A minibinder against a PilZ domain-containing protein, edit by edit

The target is a PilZ domain-containing protein from Planctomycetota, and the binder is a 63-residue minibinder.

Target sequence: MAYITAKPQGTATRKPADIVREWLEQAASEGRPDHYSGKRKHPRIDWYAPAIVRVRAGQPDERAYYGQCSNLSTKGAAVRCSEGVPEGSIVVLHINDGEESVSAKVKHCSVGVGSYLLGLEFLLDAT

Starting binder: INEKYEKEFKSLSEKEQFKFAKKAYKIANKDEELRKLIPYYMDEVGYTPEEVLIVAYGWLKEQ

Modelled complex:
Amino acid sequence: MAYITAKPQGTATRKPADIVREWLEQAASEGRPDHYSGKRKHPRIDWYAPAIVRVRAGQPDERAYYGQCSNLSTKGAAVRCSEGVPEGSIVVLHINDGEESVSAKVKHCSVGVGSYLLGLEFLLDAT
Amino acid sequence: INEKYEKEFKSLSEKEQFKFAKKAYKIANKDEELRKLIPYYMDEVGYTPEEVLIVAYGWLKEQ
């Protein structure tokens, strides 16, 4: 209800980049190294993990969708979702542990057979 | 999708579902055959992320 914005308790809100770094550490321990070695500026880790995609966060029509992360980098993540999210949308993304989140912009939304593939770019500017 | 396992999985709290999903994906990340099955179920059969987890739930229950 009234706590849709800042966390009221003394739980520190970590910088988005620090949260992403922790996700990358989890991915490195569980996933597979980027098989595109040397091809990318920001290498990806092939890593399956549960995710939650919150659309319209902080608005009356906010919705949360269950998703599946399939790879991760310092700049973004690929997440499959049961619902489509328009390109340009800002979502709140939870990966793996689900307690901490990072805002992300939907760069791509591709229609799949039973789900949508979201290409998400992390918004690493603290607000 | 097995209706028994679907009902059992959906009866779990959101936190329990997430904890199960983390375990299931950790196993799949290490197993070459399971890594192939995930894209098969999602891209060929058309399962949603939740449905993939329900299948994994049944598989682990039978372990």
């Amino acid at each position: 209800m009234a706590y849709i914005t800042a966390k009221p308790q003394g739980t520190a809100t970590r910088k988005p980049a620090d949260i992403v770094r922790e996700w990358l550490e989890q991915a490195a321990s569980e996933g597979r190294p980027d098989h595109y070695s040397g091809k990318r500026k920001h290498p990806r880790i092939d890593w399956y993990a549960p995710a939650i995609v919150r659309v319209r966060a902080g608005q009356p029509d906010e919705r949360a969708y269950y998703g599946q992360c399939s790879n991760l980098s310092t700049k973004g993540a690929a997440v499959r979702c049961s619902e489509g999210v328009p390109e340009g949308s800002i979502v709140v993304l939870h990966i793996n542990d689900g307690e901490e989140s990072v805002s992300a912009k939907v760069k791509h939304c591709s229609v799949g057979v039973g789900s949508y593939l979201l290409g998400l770019e992390f918004l690493l500017d603290a607000t | 999708i097995n209706e028994k396992y679907e009902k059992e999985f959906k009866s779990l709290s959101e936190k329990e579902q997430f904890k199960f999903a983390k375990k299931a994906y950790k196993i799949a990340n290490k197993d070459e055959e399971l890594r192939k099955l995930i894209p098969y179920y999602m891209d060929e059969v058309g399962y949603t992320p939740e449905e993939v987890l329900i299948v994994a739930y049944g598989w682990l229950k039978e372990q």

Both the structures and the effects below were computed, not measured: each effect comes from how a structure prediction model scored the interface.

The first mutant carried K22E and N29S, both in the binder's helix 2. K22 packed on the target's N96 and formed a salt bridge with D97, while N29 packed on E30 and Y48 and its side chain hydrogen-bonded to the backbone of Y48. Together the edits were predicted to be severely damaging, so the start remained the current lead. The model no longer settled on a dependable placement, so there were no new contacts to read. A likely factor is charge, since K22E put an acid where a base had faced the acidic D97.

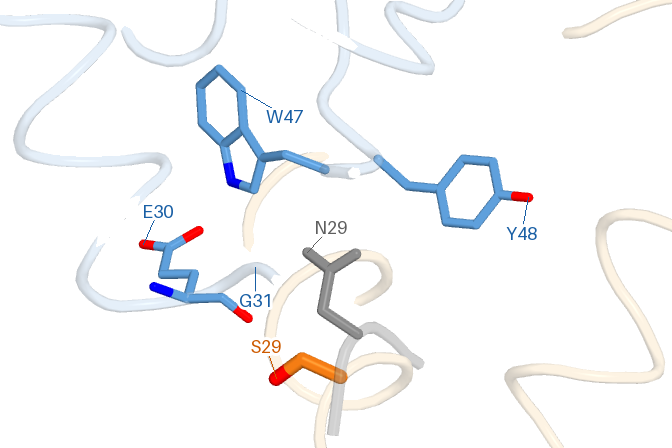
Close-up of N29S laid onto the earlier design's pose, with target residues E30, G31, W47 and Y48; the old side chain is gray, the new one orange and the target blue. In every panel, a dashed line is a polar contact in that particular model; the discussion ignores those that don't recur across predictions.

The next mutant combined R35K in helix 3 with L53A in helix 4. R35 packed on the target's R32 despite their like charges, and L53 packed on Y66. The pair was predicted to be tolerated, with essentially no change, and the current lead was kept. K35 packed on Y48 instead of R32, and A53 had almost no contact left with Y66. Binder residue P49 picked up packing on C81 and S82, which may have made up for the smaller side chain at 53.

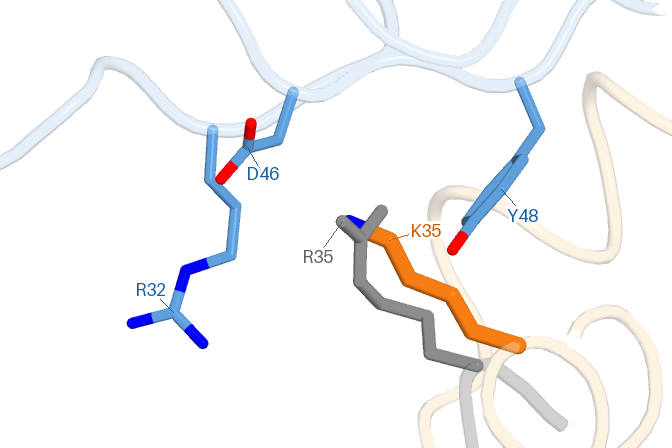
Close-up of R35K with target residues R32, D46 and Y48.

E32D and E51Q came next. E32, in helix 3, formed a salt bridge with the target's R32; E51, in helix 4, had no steady contact with the target. The modelled interaction stayed about as strong as before, and neither edit was carried forward. D32 kept the salt bridge, as an equally charged, slightly shorter side chain plausibly could, and Q51 still touched nothing steadily. Binder Q17 gained a hydrogen bond to Y66, with no visible benefit.

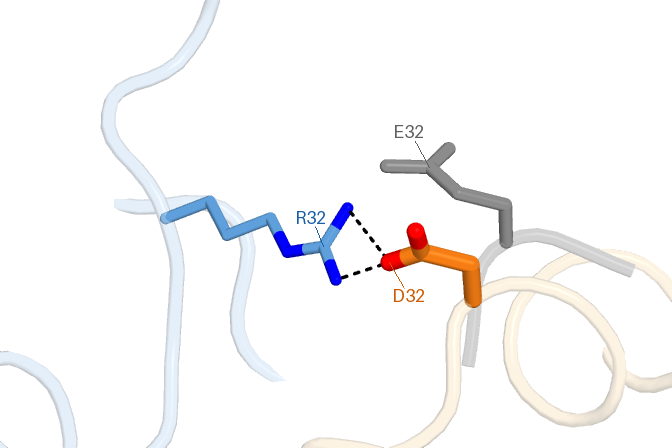
Close-up of E32D with target residue R32.

Another mutant returned to two helix 2 positions with K22N and N29W. In the current lead, K22 still paired with the target's D97 and packed on N96, and N29 still packed on E30 and Y48 and bonded to the Y48 backbone. This combination was expected to hurt, and the lead stayed as it was. N22 packed on N96 and D97 and hydrogen-bonded to D97, but it had no charge to offer. W29 packed on E30, R32 and Y48 without the old hydrogen bond. The bulk of tryptophan may have disturbed its surroundings, as the binder's E32 and R35 both lost their contacts with R32.

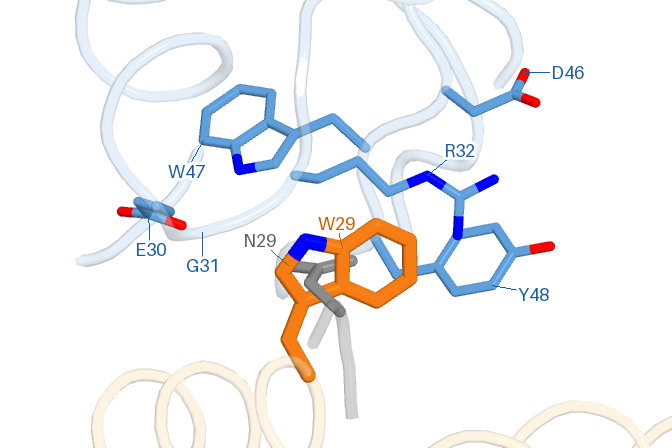
Close-up of N29W with target residues E30, G31, R32, D46, W47 and Y48.

F18K and Y25F also fell in helix 2. F18 packed on a broad stretch of the target: P50, A51, I52, Y66, N96, D97 and G98. Y25 packed on Y48, A49, P50 and Q68 and hydrogen-bonded to Q68. The modelled interaction got weaker, and the current lead did not change. No reliable placement emerged, so the new contacts are unknown. F18K swapped a large nonpolar side chain for a charged one at a largely nonpolar patch, which probably contributed, though Y25F was changed at the same time.

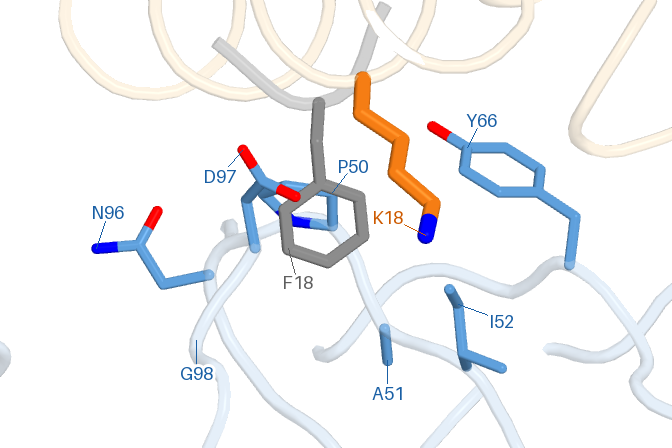
Close-up of F18K with target residues P50, A51, I52, Y66, N96, D97 and G98.

Helix 3 was then edited at two places, E32D and R35D. E32 held its salt bridge with the target's R32, and R35 packed on that same R32. The mutant was predicted to be damaging, and the lead was retained. On paper the contacts looked good: D32 kept the salt bridge, while D35 formed another with R32 and hydrogen-bonded to Y48. The contacts therefore do not explain the loss. E32D had been tolerated alongside E51Q, which draws suspicion to R35D without settling the matter.

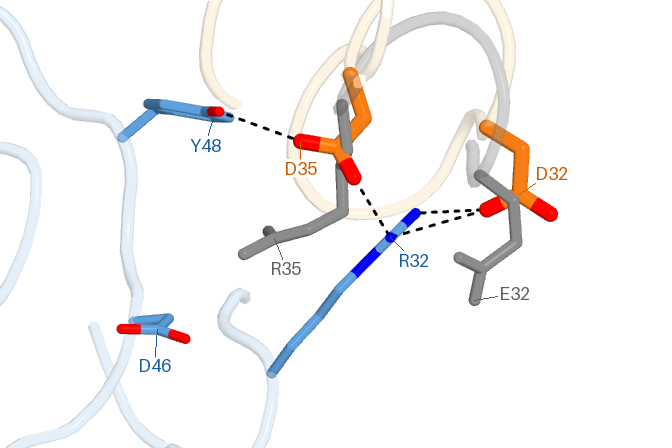
Close-up of R35D and E32D with target residues R32, D46 and Y48.

N29F was paired with M42E. N29 packed on the target's E30 and Y48 and bonded to the Y48 backbone; M42, in helix 3, packed on Q68 and R80. The modelled interaction became far weaker, leaving the lead in place. The model gave no trustworthy arrangement for either new side chain. Phenylalanine cannot make the side-chain hydrogen bond that N29 made, and glutamate gives up the nonpolar character of M42; either change could have mattered.

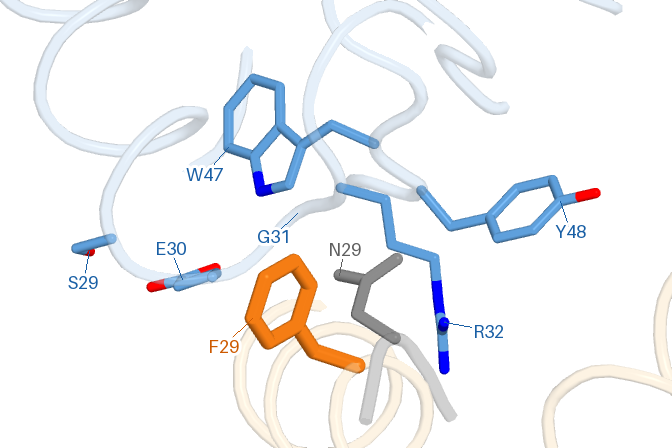
Close-up of N29F laid onto the earlier design's pose, with target residues S29, E30, G31, R32, W47 and Y48.

D31E and E44P changed the edge of the interface. D31, in a loop, had no steady target contact, and E44, near the end of helix 3, only brushed the target's V113. The result was predicted to be neutral, and the edits were not kept. Neither E31 nor P44 made a steady contact. Nearby, P49 exchanged packing on Q68 for packing on C81, and E50 reached M1. With so little resting on positions 31 and 44, a flat result is unsurprising.

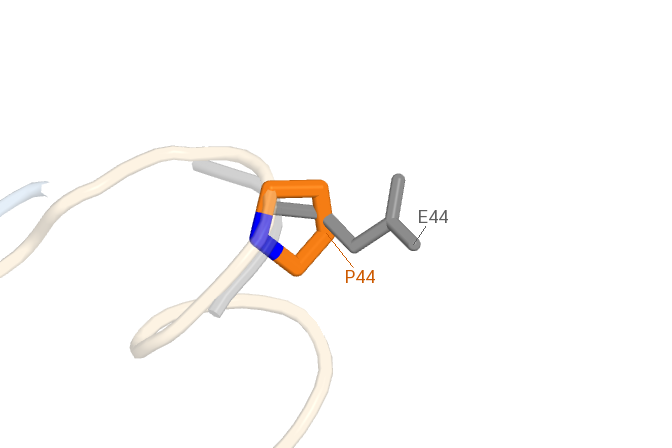
Close-up of E44P, with no target residue close enough to be drawn.

The following mutant joined M42F to E51Q. M42 packed on the target's Q68 and R80, and E51 touched nothing steadily. This pair was predicted to be advantageous, so both edits were carried forward into a new current lead. F42 packed on the same two residues, and Q51 remained without a steady contact. The flat, broad ring of phenylalanine may suit this spot better than methionine. Since E51Q had been neutral beside E32D, M42F is the likelier source of the gain, though it was not tested alone. The hydrogen bond from Y25 to Q68 disappeared in this model, so the gain did not depend on it.

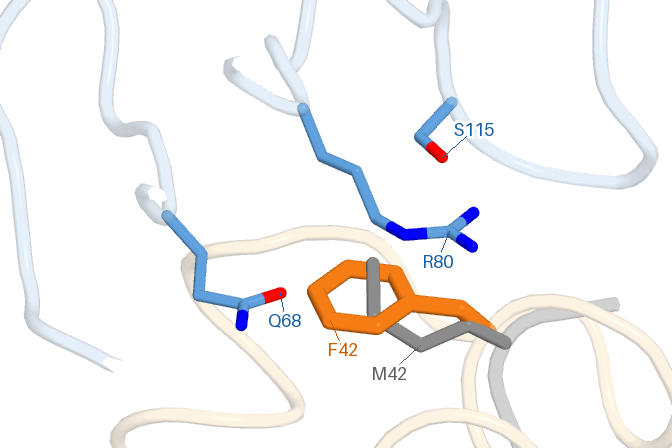
Close-up of M42F with target residues Q68, R80 and S115.

On that lead, F42W and L53P were tried together. F42 packed on the target's Q68 and R80, and L53 packed on P50 and Y66. The modelled interaction weakened greatly, and the current lead stood. W42 kept both packing partners and even added a hydrogen bond to Q68, whereas P53 lost steady contact with the target. Proline also tends to disrupt a helix, making L53P a reasonable suspect, but the larger ring at 42 cannot be cleared.

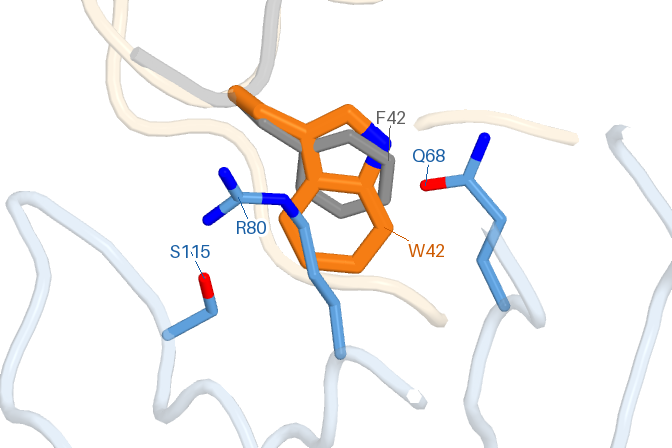
Close-up of F42W with target residues Q68, R80 and S115.

E14N, in helix 2, and I38F, in helix 3, followed. E14 packed on the target's I52, and I38 packed on Y48. The modelled interaction got stronger, and both edits joined the current lead. N14 no longer made steady contact, while F38 still packed on Y48. An aromatic side chain beside the target's tyrosine is a plausible source of the gain. N29 also began packing on W47, and Y25 regained its hydrogen bond to Q68. The salt bridge between the binder's E32 and the target's R32 was lost, evidently at no net cost.

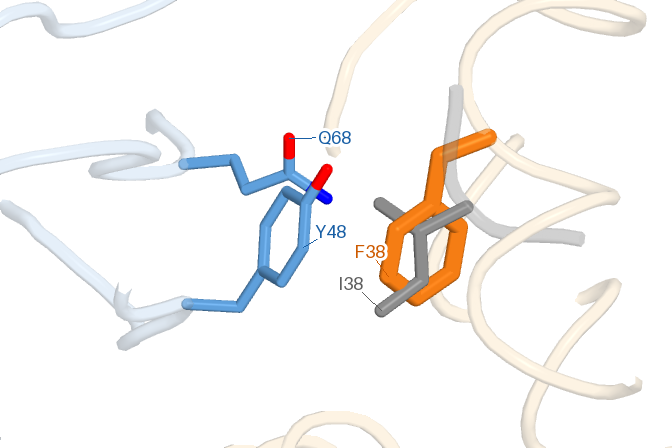
Close-up of I38F with target residues Y48 and Q68.

R35Q was then combined with P49S. R35 packed on the target's R32 and Y48, and P49, at helix 4, packed on Y66, G67, R80, C81 and S82. This mutant was expected to hurt badly, so the lead was unchanged. Q35 kept its packing and hydrogen-bonded to R32. S49 packed only on Y66 and G67, with a side-chain hydrogen bond to the backbone of R80. The smaller, polar serine covered less of the target, which probably contributed.

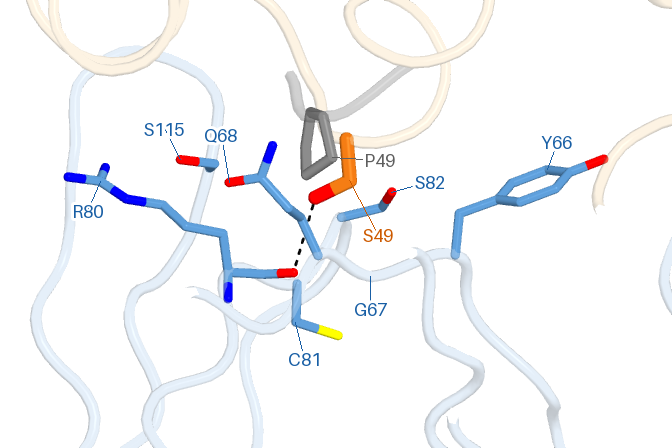
Close-up of P49S with target residues Y66, G67, Q68, R80, C81, S82 and S115.

F18L and E50V came together next. By this stage F18 packed on the target's P50, I52, N96 and D97, and E50, in helix 4, only grazed Y66. The pair was predicted to be advantageous, and both edits were carried forward. L18 packed on M1 and D97, a shorter list than before, while V50 packed properly on Y66. Replacing a charged side chain with a nonpolar one beside an aromatic residue is a sensible explanation, but the benefit cannot be divided between the two edits.

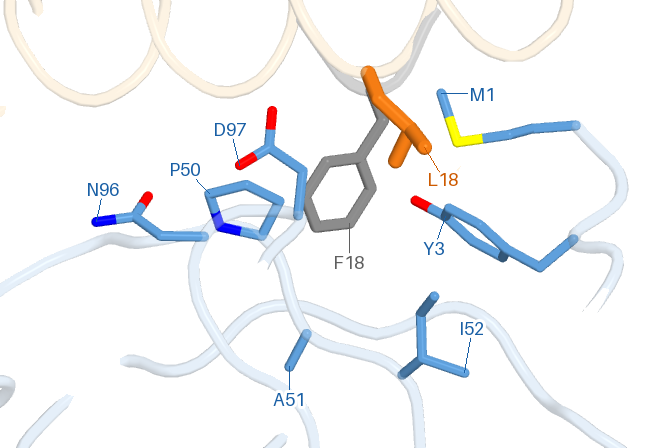
Close-up of F18L with target residues M1, Y3, P50, A51, I52, N96 and D97.

Another mutant carried K22G and R35M. K22 packed on the target's N96 and D97, and R35 packed on R32 and Y48. The change was predicted to be strongly damaging, and neither edit was adopted. G22 had only faint contact with P50 and N96, while M35 kept the packing of R35. Glycine removes the side chain altogether and tends to loosen a helix, so K22G may have done much of the harm; losing the charge at 35 could also have counted.

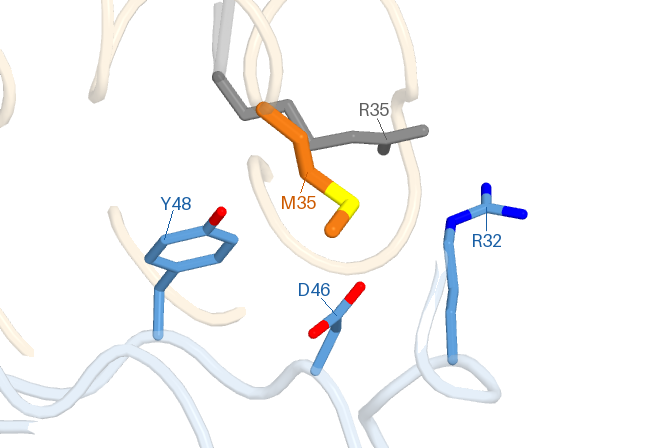
Close-up of R35M with target residues R32, D46 and Y48.

K30A and F38Y were examined next. The side chain of K30, in helix 2, hydrogen-bonded to the backbone of the target's S29, and F38 packed on Y48. The modelled interaction was much weaker, and the lead held. A30 had no steady contact, while Y38 still packed on Y48. Alanine cannot replace the lost hydrogen bond, which may be part of the answer. The retained packing of Y38 gives no clear reason for blaming its added hydroxyl.

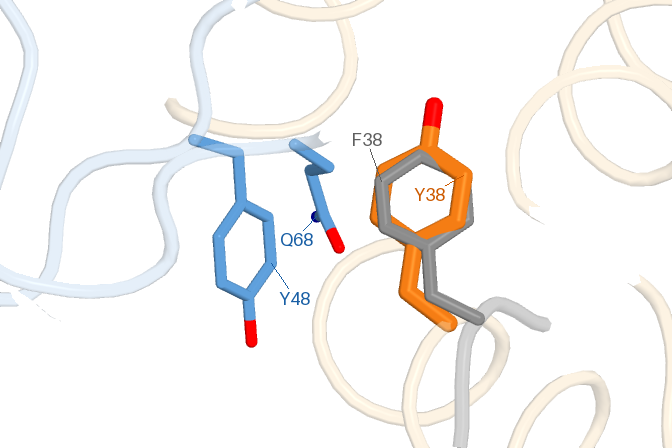
Close-up of F38Y with target residues Y48 and Q68.

Y25F was tried again, now with V50E, which restored the earlier glutamate. Y25 packed on the target's Y48, A49, P50 and Q68 and hydrogen-bonded to Q68; V50 packed on Y66. A large loss was predicted, and the current lead was retained. F25 kept all the packing but not the hydrogen bond, and E50 still lay against Y66. Polarity is the simplest suspect at both positions, lost at 25 and added at 50, but their shares are unknown.

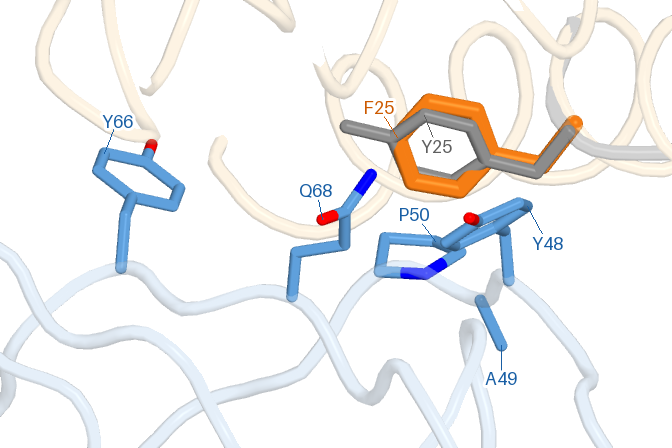
Close-up of Y25F with target residues Y48, A49, P50, Y66 and Q68.

Q17F and A21T altered helix 2 once more. Q17 packed on the target's M1, and A21 packed on P50. The modelled interaction fell sharply, so nothing was carried forward. The model could not place the mutant convincingly. Both new side chains are bulkier than the ones they replaced, and crowding is a plausible cause.

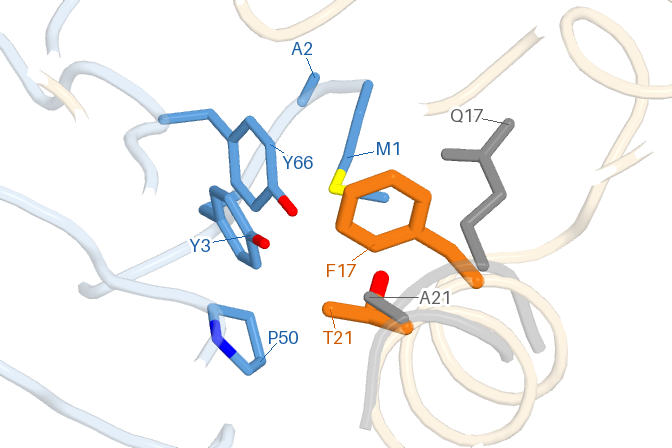
Close-up of Q17F and A21T laid onto the earlier design's pose, with target residues M1, A2, Y3, P50 and Y66.

G46R, in a loop, accompanied P49V. G46 lay lightly against the target's V113 and G114, and P49 packed on Y66, G67, R80, C81 and S82. The combination was predicted to be highly damaging, and the lead persisted. R46 packed on V113, but V49 kept only G67, R80 and C81, and the binder's L53 lost Y66. Valine is nonpolar too, so polarity alone does not account for the preference for proline at 49; the large, charged R46 may also have interfered.

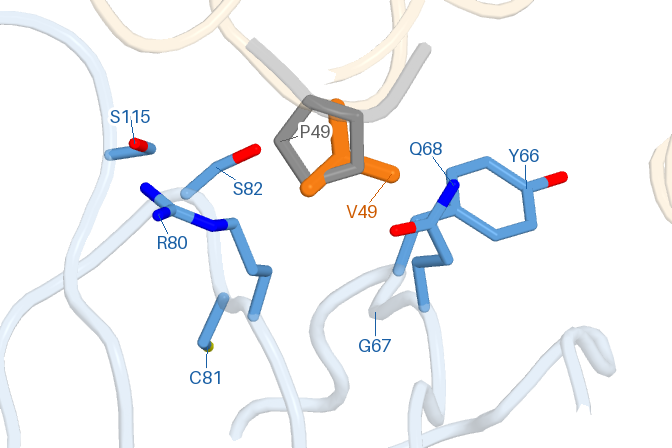
Close-up of P49V with target residues Y66, G67, Q68, R80, C81, S82 and S115.

A21S and F42V formed another pair. A21 packed on the target's P50, and F42 packed on Q68 and R80. The modelled interaction became far weaker, and the current lead was not replaced. No dependable placement was available for S21 or V42. Valine lacks the size and aromatic ring of phenylalanine, which probably mattered, though the added polarity at 21 may have played a part.

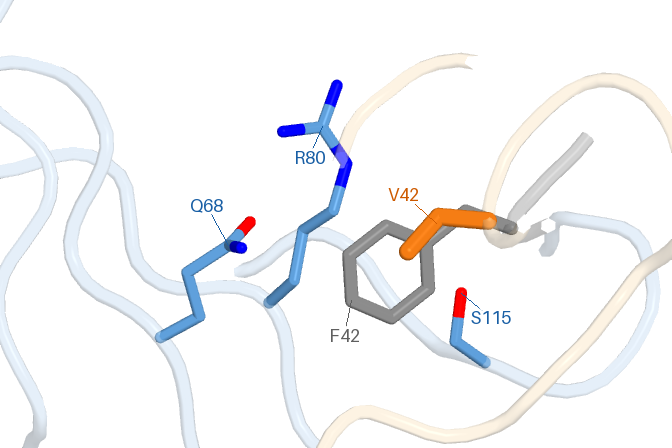
Close-up of F42V with target residues Q68, R80 and S115.

The best design overall was therefore the lead carrying M42F, E51Q, E14N, I38F, F18L and E50V, with a modelled interaction far stronger than that of the start.

Final binder: INEKYEKEFKSLSNKEQLKFAKKAYKIANKDEELRKLFPYYFDEVGYTPVQVLIVAYGWLKEQ

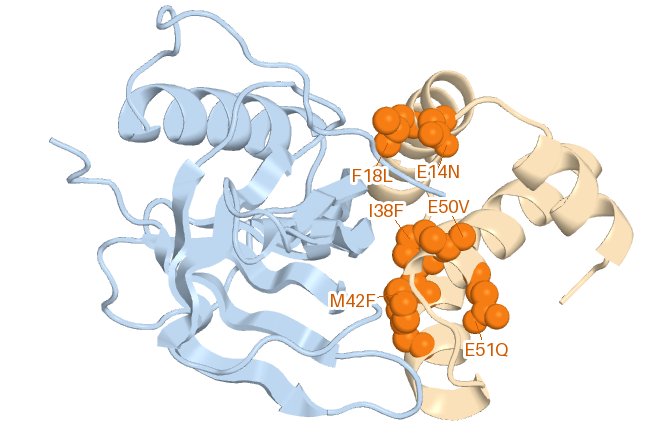
The whole final complex, with the target pale blue, the binder pale orange and the side chains that differ from the start shown as orange spheres.

What do the predictions favor against this target? Nearly every lesson comes from paired edits, so each is a preference, not a proof. The center of the interface wanted nonpolar, often aromatic side chains. Phenylalanine was favored at 42, against the target's Q68 and R80, where mutants with glutamate, tryptophan or valine all did badly. Phenylalanine also looked better than isoleucine at 38, beside Y48. At 50, valine suited Y66 better than glutamate did, and leucine was acceptable at 18, where lysine appeared in a weaker mutant.

Proline at 49 is worth keeping, since both the serine and valine mutants lost contacts and scored far worse. At 53, a nonpolar residue that fits a helix is the safer choice: alanine was tolerated in its pair, but proline was not. Keep position 21 small and nonpolar, as with alanine.

Some polar positions also seem to matter. Lysine at 22 suits the acidic D97, and every replacement there came in a losing pair. The same was true of asparagine at 29, which bonds to the Y48 backbone, and of tyrosine at 25, although its hydrogen bond to Q68 was not always present in a successful model. At 35, keep a basic residue: lysine was tolerated, while aspartate, glutamine and methionine all came in losing pairs, even though the target's R32 is close by. K30, Q17 and G46 are best left alone until each is tested singly.

Positions 31, 44 and 51 offer more freedom, as does 32, whose salt bridge to R32 proved dispensable. Above all, avoid placing charge in the nonpolar center, proline within helix 4 at 53, or bulk at tightly packed small positions, and do not count a new hydrogen bond or salt bridge as a gain by itself.